Antibody variants against a bacterial acyl carrier protein

The target was the Act minimal PKS acyl carrier protein: METMTLDDLMRILVECAGSEEGVLSGEDVFDRSFEDLGYDSLALMESAARIKQEFGVSVPDDDITEVETPRSLLDLVNGAITATATAAATVA

The starting antibody Fv, its residues marked H: (heavy) or L: (light) and numbered sequentially along each chain, was: VH: EVQLVQSGAEVKKPGESLKISCKGSGYSSKILLIGWVRQMPGKGLEWMGIIDVIRSSIRYSPSFQGQVTISADKSITTAYLQWSSLKASDTAMYYCARYGIFGTGEDYHWGQGTLVTVSS VL: DIVMTQTPLSSPVTLGQPASISCRSSQSLLAKNGISQLYWLQQRPGQPPRLLIYEGSNRASGVPDRFSGSGAGTDFTLKISRVEAEDVGVYYCMQLYQLPYTFGGGTKVEIK

Structure prediction before any mutation:
Amino acid sequence: METMTLDDLMRILVECAGSEEGVLSGEDVFDRSFEDLGYDSLALMESAARIKQEFGVSVPDDDITEVETPRSLLDLVNGAITATATAAATVA
Amino acid sequence: EVQLVQSGAEVKKPGESLKISCKGSGYSSKILLIGWVRQMPGKGLEWMGIIDVIRSSIRYSPSFQGQVTISADKSITTAYLQWSSLKASDTAMYYCARYGIFGTGEDYHWGQGTLVTVSS
Amino acid sequence: DIVMTQTPLSSPVTLGQPASISCRSSQSLLAKNGISQLYWLQQRPGQPPRLLIYEGSNRASGVPDRFSGSGAGTDFTLKISRVEAEDVGVYYCMQLYQLPYTFGGGTKVEIK
Repeated sequence: METMTLDDLMRILVECAGSEEGVLSGEDVFDRSFEDLGYDSLALMESAARIKQEFGVSVPDDDITEVETPRSLLDLVNGAITATATAAATVA
Repeated sequence: EVQLVQSGAEVKKPGESLKISCKGSGYSSKILLIGWVRQMPGKGLEWMGIIDVIRSSIRYSPSFQGQVTISADKSITTAYLQWSSLKASDTAMYYCARYGIFGTGEDYHWGQGTLVTVSS
Repeated sequence: DIVMTQTPLSSPVTLGQPASISCRSSQSLLAKNGISQLYWLQQRPGQPPRLLIYEGSNRASGVPDRFSGSGAGTDFTLKISRVEAEDVGVYYCMQLYQLPYTFGGGTKVEIK
């Protein structure tokens, strides 16, 4: 039911970078491209796995490889959370 | 049906280079994740690394970082494992395996193996 | 790296008797959705490994129901209820929880 916050996303992204490089401080980080932040497709897929582990939501494979910024990933995840919540309400 | 076909057995001398291949076919996803696994004679399985064949993102096991090169040619859905200078200790069976998307392990398939023998 | 420890190293078993293989991980493999990212592989003599059990307890396609996986978190068990001759080989656990992926050391099942 609850959406993912930007703080949640940034924490997960830092954890999946596997380093403390580029402590992602600063208000403009979430609009920078993942390429500029040093994230490749495997890092994004690992981040999606962590999001599934923490929020119970799956990001479609093809969609995860097309997101360009943390903002677009946050929107994709929260859209999926909302869709999951709607499906659960209709079943219950 | 997903199939992984590896290149044939190799007999090499120390110091020679080598590139072996793993060609995937029959997959339906836009993602092709191929990992490489070493099995030394009489020993267990060792994970070497993984590549996203389509996007060329690579991760190595720390034990193999700098020891081998993993690469791919997406136009023929093929992953490669490469040595610039073989050692006798590289003698092993090398498997490729296709990984499913994270959290969907049912799609985990193995190639037939490529035996690499390095001896003087 | 997540260390995977298997016991026993060798399991000689009489035909028709059960076998039990243990795998322990150095950290939890349990996702929030309750699924453990633990996999069992079978490698028959002279063959590549094949997937036997995925996500802790699910049998892969074509795997007989005499194979079952159980456990969660850090402690996992593969059981063969009645060992048959075709079950001879080495069994590996593997974690797909995080990179680098890692294998257990293997357990050889053999007929005595």

All structures and binding effects here were computed, and experiments might show something different.

The first variant put tryptophan in place of H:Phe102, proline in place of H:Gly103 and valine in place of L:Leu96. Predicted affinity showed no real departure from the parent, meaning the best design so far. Phenylalanine had only grazed the target, whereas tryptophan settled against its Ala48, Lys52, Ser58, Val59 and Ile64. Proline and valine made no lasting contact. The fuller packing brought no net benefit, so the start remained the parent.

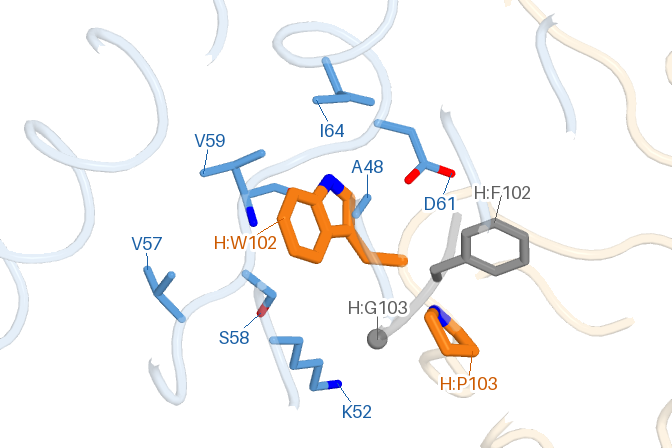
Tryptophan at H:102 and proline at H:103 near target Ala48, Lys52 and Val59, with old side chains gray, new ones orange and target residues blue. The close-ups each come from a single predicted structure, whose polar contacts are dashed; the discussion ignores those that don't recur across predictions.

The variant with isoleucine in place of H:Ser57 and histidine in place of H:Ile101 was predicted to engage the target far less strongly than the parent. Serine had hydrogen-bonded to target Ser41, which an isoleucine side chain cannot do, and H:Ile101 had rested on target Asp61. No reliable structure emerged to show which change mattered.

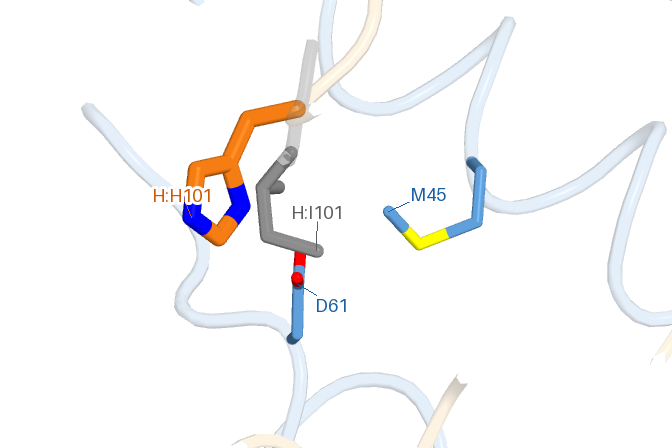
Histidine at H:101 with target Met45 and Asp61.

With glutamine in place of H:Leu33 and threonine in place of H:Arg59, modelled binding weakened sharply. Leucine had lain against target Met45, and arginine had formed a salt bridge with target Asp40. The new arrangement was uncertain, but giving up both a greasy contact and a charge pair was a plausible cause.

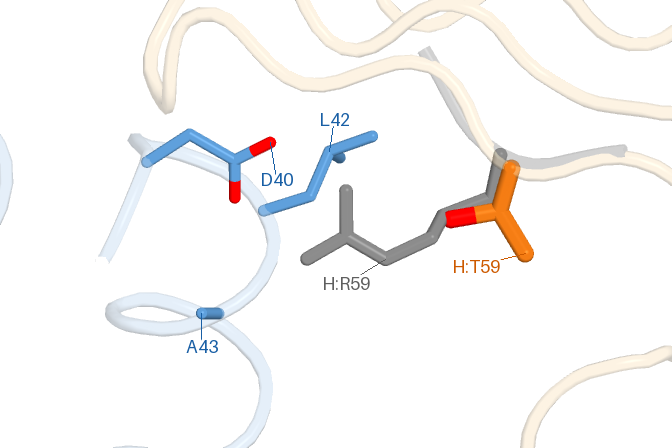
Threonine at H:59, overlaid on the parent's pose, with target Asp40, Leu42 and Ala43.

The next mutant carried asparagine in place of H:Ser57 and arginine in place of L:Lys32; predicted binding was essentially preserved. Asparagine, also small and polar, kept the hydrogen bond to target Ser41. Arginine kept lysine's backbone hydrogen bond to target Gln53 and its contact with Glu54. Neither change was carried forward.

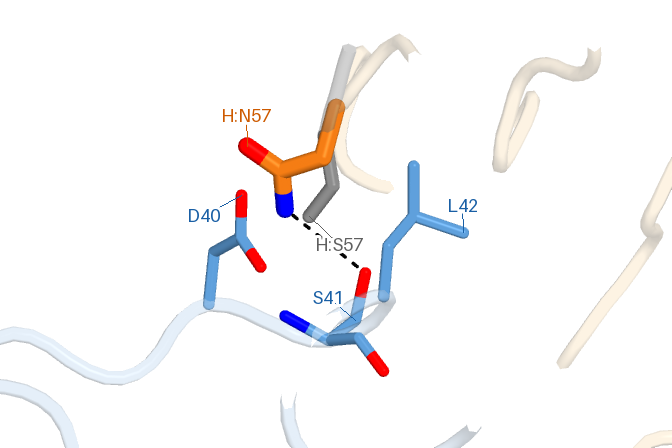
Asparagine at H:57 with target Asp40, Ser41 and Leu42.

Where tryptophan stood in place of H:Phe102 and methionine in place of L:Leu99, computed affinity stayed about level, and the parent was retained. Tryptophan again reached further than phenylalanine, here to target Ile51, Ile64 and Leu73, while methionine, like leucine, only brushed the surface. Elsewhere, H:Ser28 gained a hydrogen bond to target Asp62 and L:Lys32 lost its bond to target Gln53, so gains and losses may have cancelled.

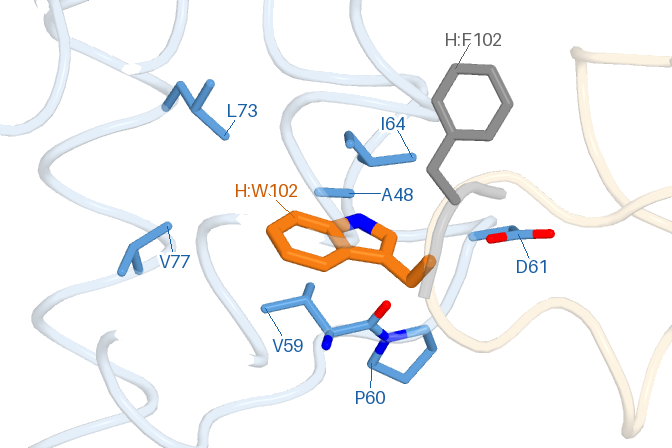
Tryptophan at H:102 with target Ala48, Val59, Ile64 and Leu73, the parent overlaid on the new pose.

As I read the prediction, serine in place of H:Asp52, valine in place of H:Ile58 and asparagine in place of H:Ile101 amounted to a large loss for binding. The complex could not be modelled with confidence. H:Ile58 had been peripheral, so suspicion fell more on losing aspartate's hydrogen bond to target Ser41 or making H:101 polar.

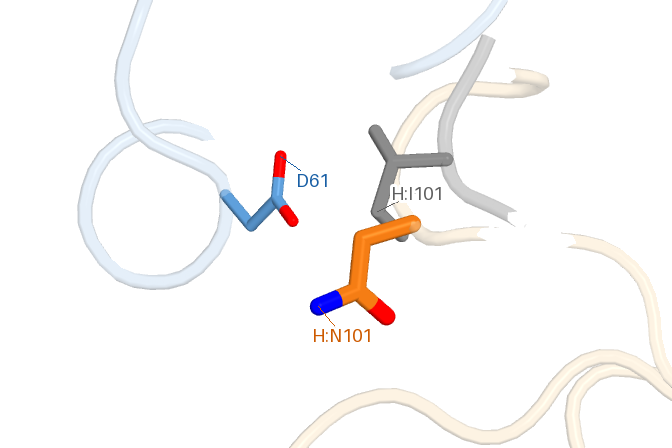
Asparagine at H:101, overlaid on the parent's pose, with target Asp61.

For leucine in place of H:Ile50, tyrosine in place of L:Gln98 and aspartate in place of L:Leu99, the affinity prediction was a decline from the parent. H:Ile50 had leaned on target Leu42, L:Gln98 had no stable partner, and L:Leu99 had skimmed target Glu46. An aspartate near that glutamate might have been repelled, though there was no dependable structure to check.

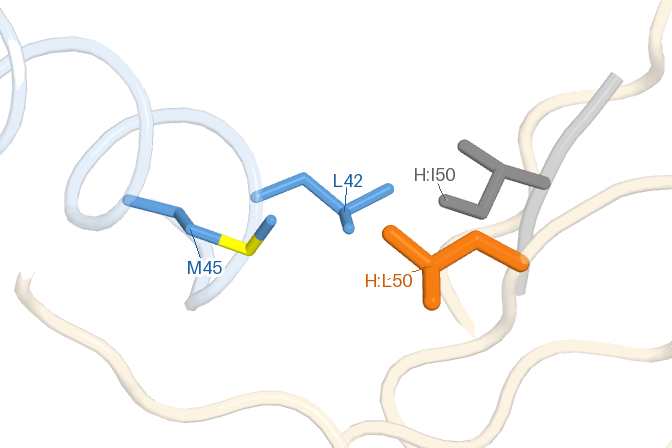
Leucine at H:50 with target Leu42 and Met45.

A variant with histidine in place of H:Ile31, methionine in place of H:Asp52 and glutamine in place of H:Ser57 engaged the target much less strongly in the model, and its position was unresolved. Isoleucine had touched target Thr65, while aspartate and serine had both hydrogen-bonded to target Ser41. Longer side chains may have crowded that polar spot.

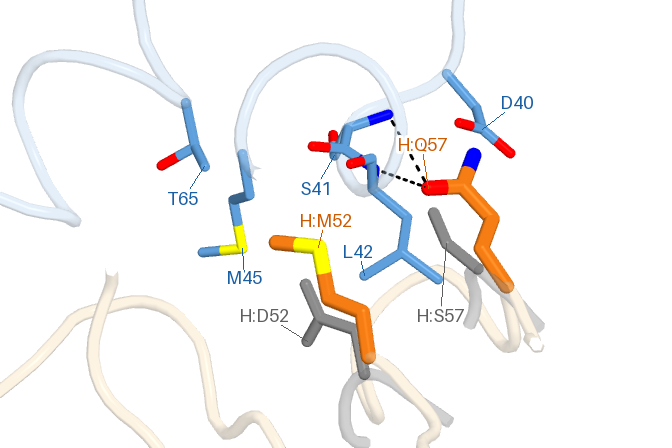
Glutamine at H:57 and methionine at H:52 with target Asp40, Ser41 and Leu42.

With leucine in place of both H:Lys30 and H:Ser57, predicted binding weakened greatly, leaving no trustworthy pose. Lysine had made no consistent contact, which pointed toward the loss of serine's hydroxyl beside target Asp40 and Ser41, although that change was not tested alone.

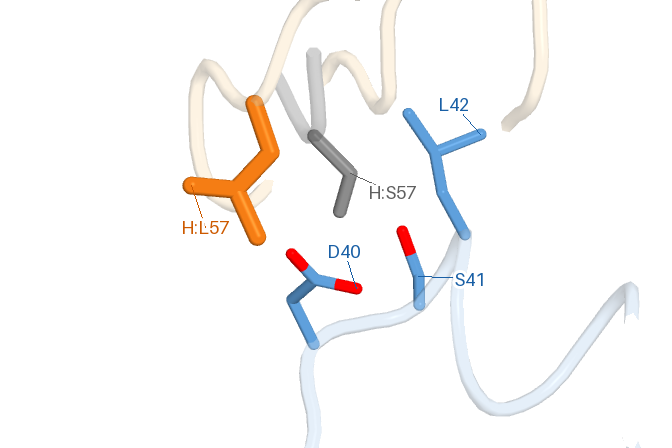
Leucine at H:57 with target Asp40, Ser41 and Leu42.

Another mutant had threonine in place of H:Asp52 and isoleucine in place of H:Phe102; computed binding was severely diminished. Aspartate had bonded to target Ser41, and phenylalanine had lightly touched target Ala49 and Lys52. Both replacements branch close to the backbone and might have strained their loops, but the geometry was too uncertain to tell.

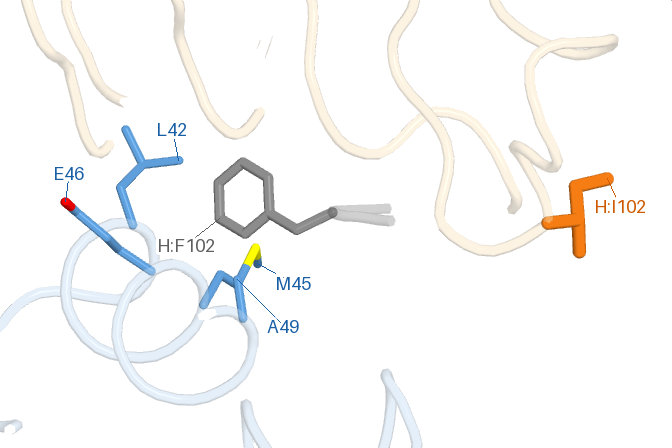
Isoleucine at H:102, overlaid on the parent's pose, with target Met45, Glu46 and Ala49.

Where methionine went in place of H:Phe102 and glutamine in place of H:Gly103, predicted affinity climbed. Both positions, in the third heavy-chain loop, had scarcely reached the target. Now the flexible, nonpolar methionine nestled among target Ala48, Ser58, Val59 and Ile64, its backbone hydrogen-bonding to Lys52 and Asp61. Glutamine bonded to target Ser58, and H:Ser29 and H:Lys30 to target Asp62. The changes shared the credit, and this variant became the parent.

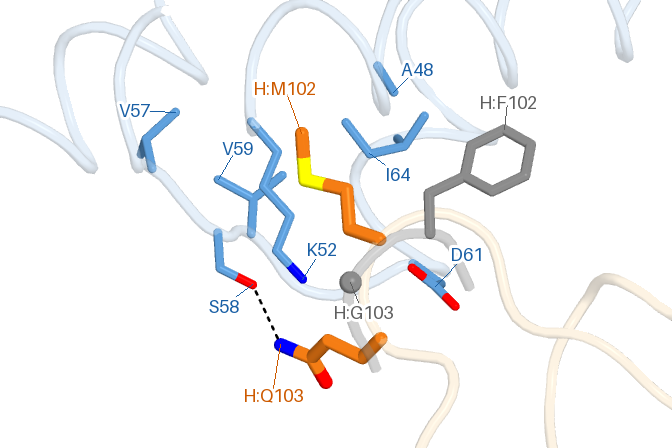
Methionine at H:102 and glutamine at H:103 with target Ala48, Ser58, Val59 and Ile64, the earlier binder overlaid on the new pose.

To my eye, lysine in place of H:Met102, tyrosine in place of L:Ala31 and asparagine in place of L:Tyr97 made for a heavy predicted loss. No convincing complex formed in the model. Lysine would have brought a charge into methionine's largely hydrophobic site, and the light-chain changes may have upset the fit around target Gln53, which both original residues had touched.

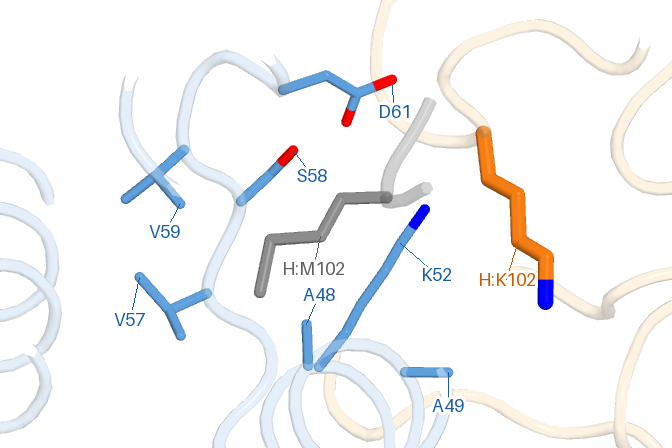
Lysine at H:102, overlaid on the parent's pose, with target Ala48, Lys52 and Val59.

For glycine in place of L:Lys32 and tryptophan in place of L:Tyr97, the affinity prediction was an improvement over the parent. Glycine gave up lysine's packing against target Gln53 and Glu54 but kept the backbone hydrogen bond to Gln53, and tryptophan met Gln53 just as tyrosine had. These contacts did not explain the gain. Both changes were carried forward.

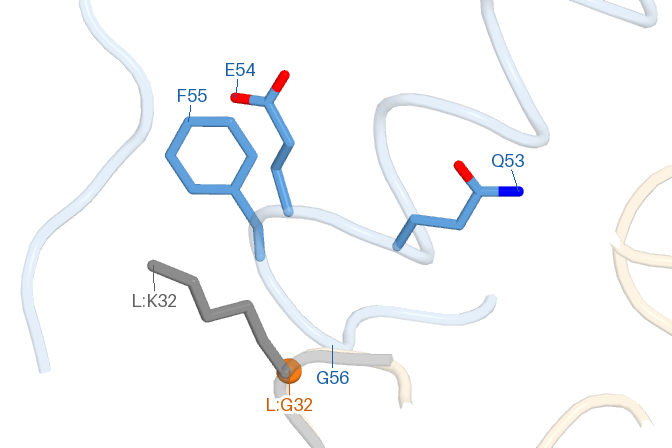
Glycine at L:32 with target Gln53, Glu54, Phe55 and Gly56.

The variant with valine in place of H:Leu33 and histidine in place of L:Asn33 was expected to engage the target far less strongly than its parent. Valine still touched target Met45 and added Leu42, while histidine kept target Gly56 and added Met1. The binder shifted, however, and H:Ser29 and H:Lys30 lost their hydrogen bonds to target Asp62. That rearrangement may have outweighed the added packing.

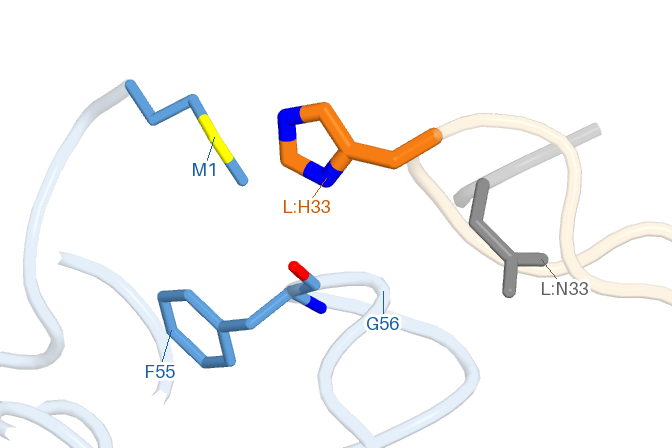
Histidine at L:33 with target Met1, Phe55 and Gly56.

With phenylalanine in place of H:Met102, valine in place of L:Leu96 and tyrosine in place of L:Trp97, modelled binding improved, giving a new parent. Phenylalanine kept methionine's contacts with target Ala48, Lys52, Val59 and Ile64, and traded Ile51 and Ser58 for Leu73. The same ring had hardly engaged at the start, suggesting that its fit depended on its surroundings. Tyrosine still held target Gln53, and valine found no regular partner. The pose also moved, pairing H:Lys30 with target Glu68 instead of Glu66. No single change could be credited.

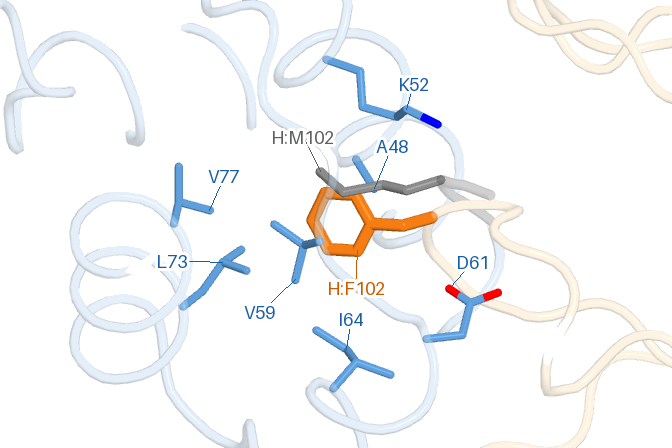
Phenylalanine at H:102 with target Ala48, Val59, Ile64 and Leu73.

A further mutant carried alanine in place of H:Arg55 and glutamine in place of H:Ile101; predicted binding was greatly diminished. Arginine had lain against target Asp40, and isoleucine against target Leu44, Met45 and Ile64. In a shifted pose, alanine merely grazed target Ser41, and glutamine target Pro60 and Asp61. A polar amide was probably a poor substitute on that hydrophobic surface.

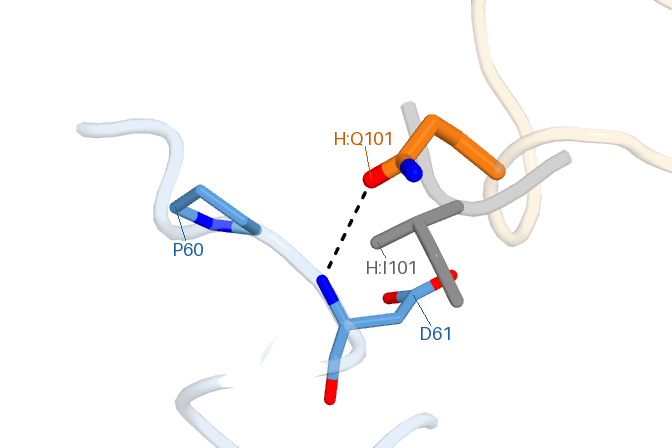
Glutamine at H:101 with target Pro60 and Asp61, the parent overlaid on the new pose.

Where asparagine was put in place of both H:Gly105 and L:Glu55, computed affinity fell steeply. Glutamate's salt bridge to target Lys52 and hydrogen bond to Ser58 gave way to a hydrogen bond with Lys52. H:105 lost its faint contact with target Asp61, and H:Phe102 no longer reached target Leu73. The missing charge, a disturbed loop, or both could have been responsible.

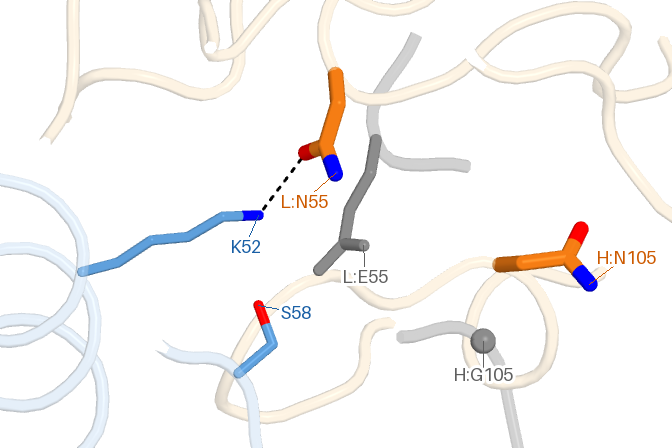
Asparagine at L:55 and H:105 with target Lys52 and Ser58.

The best design overall was the variant that restored H:Phe102 and L:Tyr97. It differed from the start by H:Gln103, L:Gly32 and L:Val96, and was predicted to bind far better, with a confidently modelled interface: VH: EVQLVQSGAEVKKPGESLKISCKGSGYSSKILLIGWVRQMPGKGLEWMGIIDVIRSSIRYSPSFQGQVTISADKSITTAYLQWSSLKASDTAMYYCARYGIFQTGEDYHWGQGTLVTVSS VL: DIVMTQTPLSSPVTLGQPASISCRSSQSLLAGNGISQLYWLQQRPGQPPRLLIYEGSNRASGVPDRFSGSGAGTDFTLKISRVEAEDVGVYYCMQVYQLPYTFGGGTKVEIK

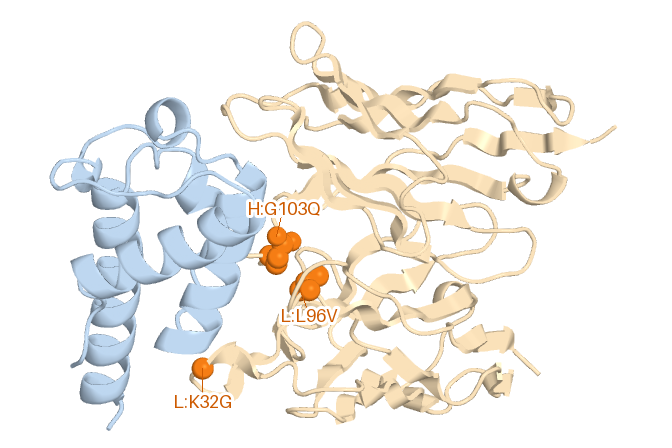
The final complex, with the target pale blue, the binder pale orange and side chains that differ from the start as orange spheres.

The predictions favored a hydrophobic center: isoleucine at H:101 against target Leu44, Met45 and Ile64, and phenylalanine or methionine at H:102 against target Ala48, Val59 and Ile64, with glutamine alongside at H:103. H:Leu33 and H:Ile50 covered the target's helical Leu42 and Met45. Around that center, they favored compact polar residues at H:52 and H:57 facing target Asp40 and Ser41, an acid at L:55 for target Lys52, and basic residues at H:30 and H:59 for target Glu68 and Glu46. Target Gln53 was well served by the backbone of L:Gly32 and an aromatic ring at L:97.

Because changes always came in groups, the warnings remained inferences. The predictions went against polar or charged replacements in the hydrophobic center, long or greasy side chains at H:57, any of the tested replacements of H:Asp52, and the removal of salt bridges. Extra contacts alone did not guarantee better predicted binding.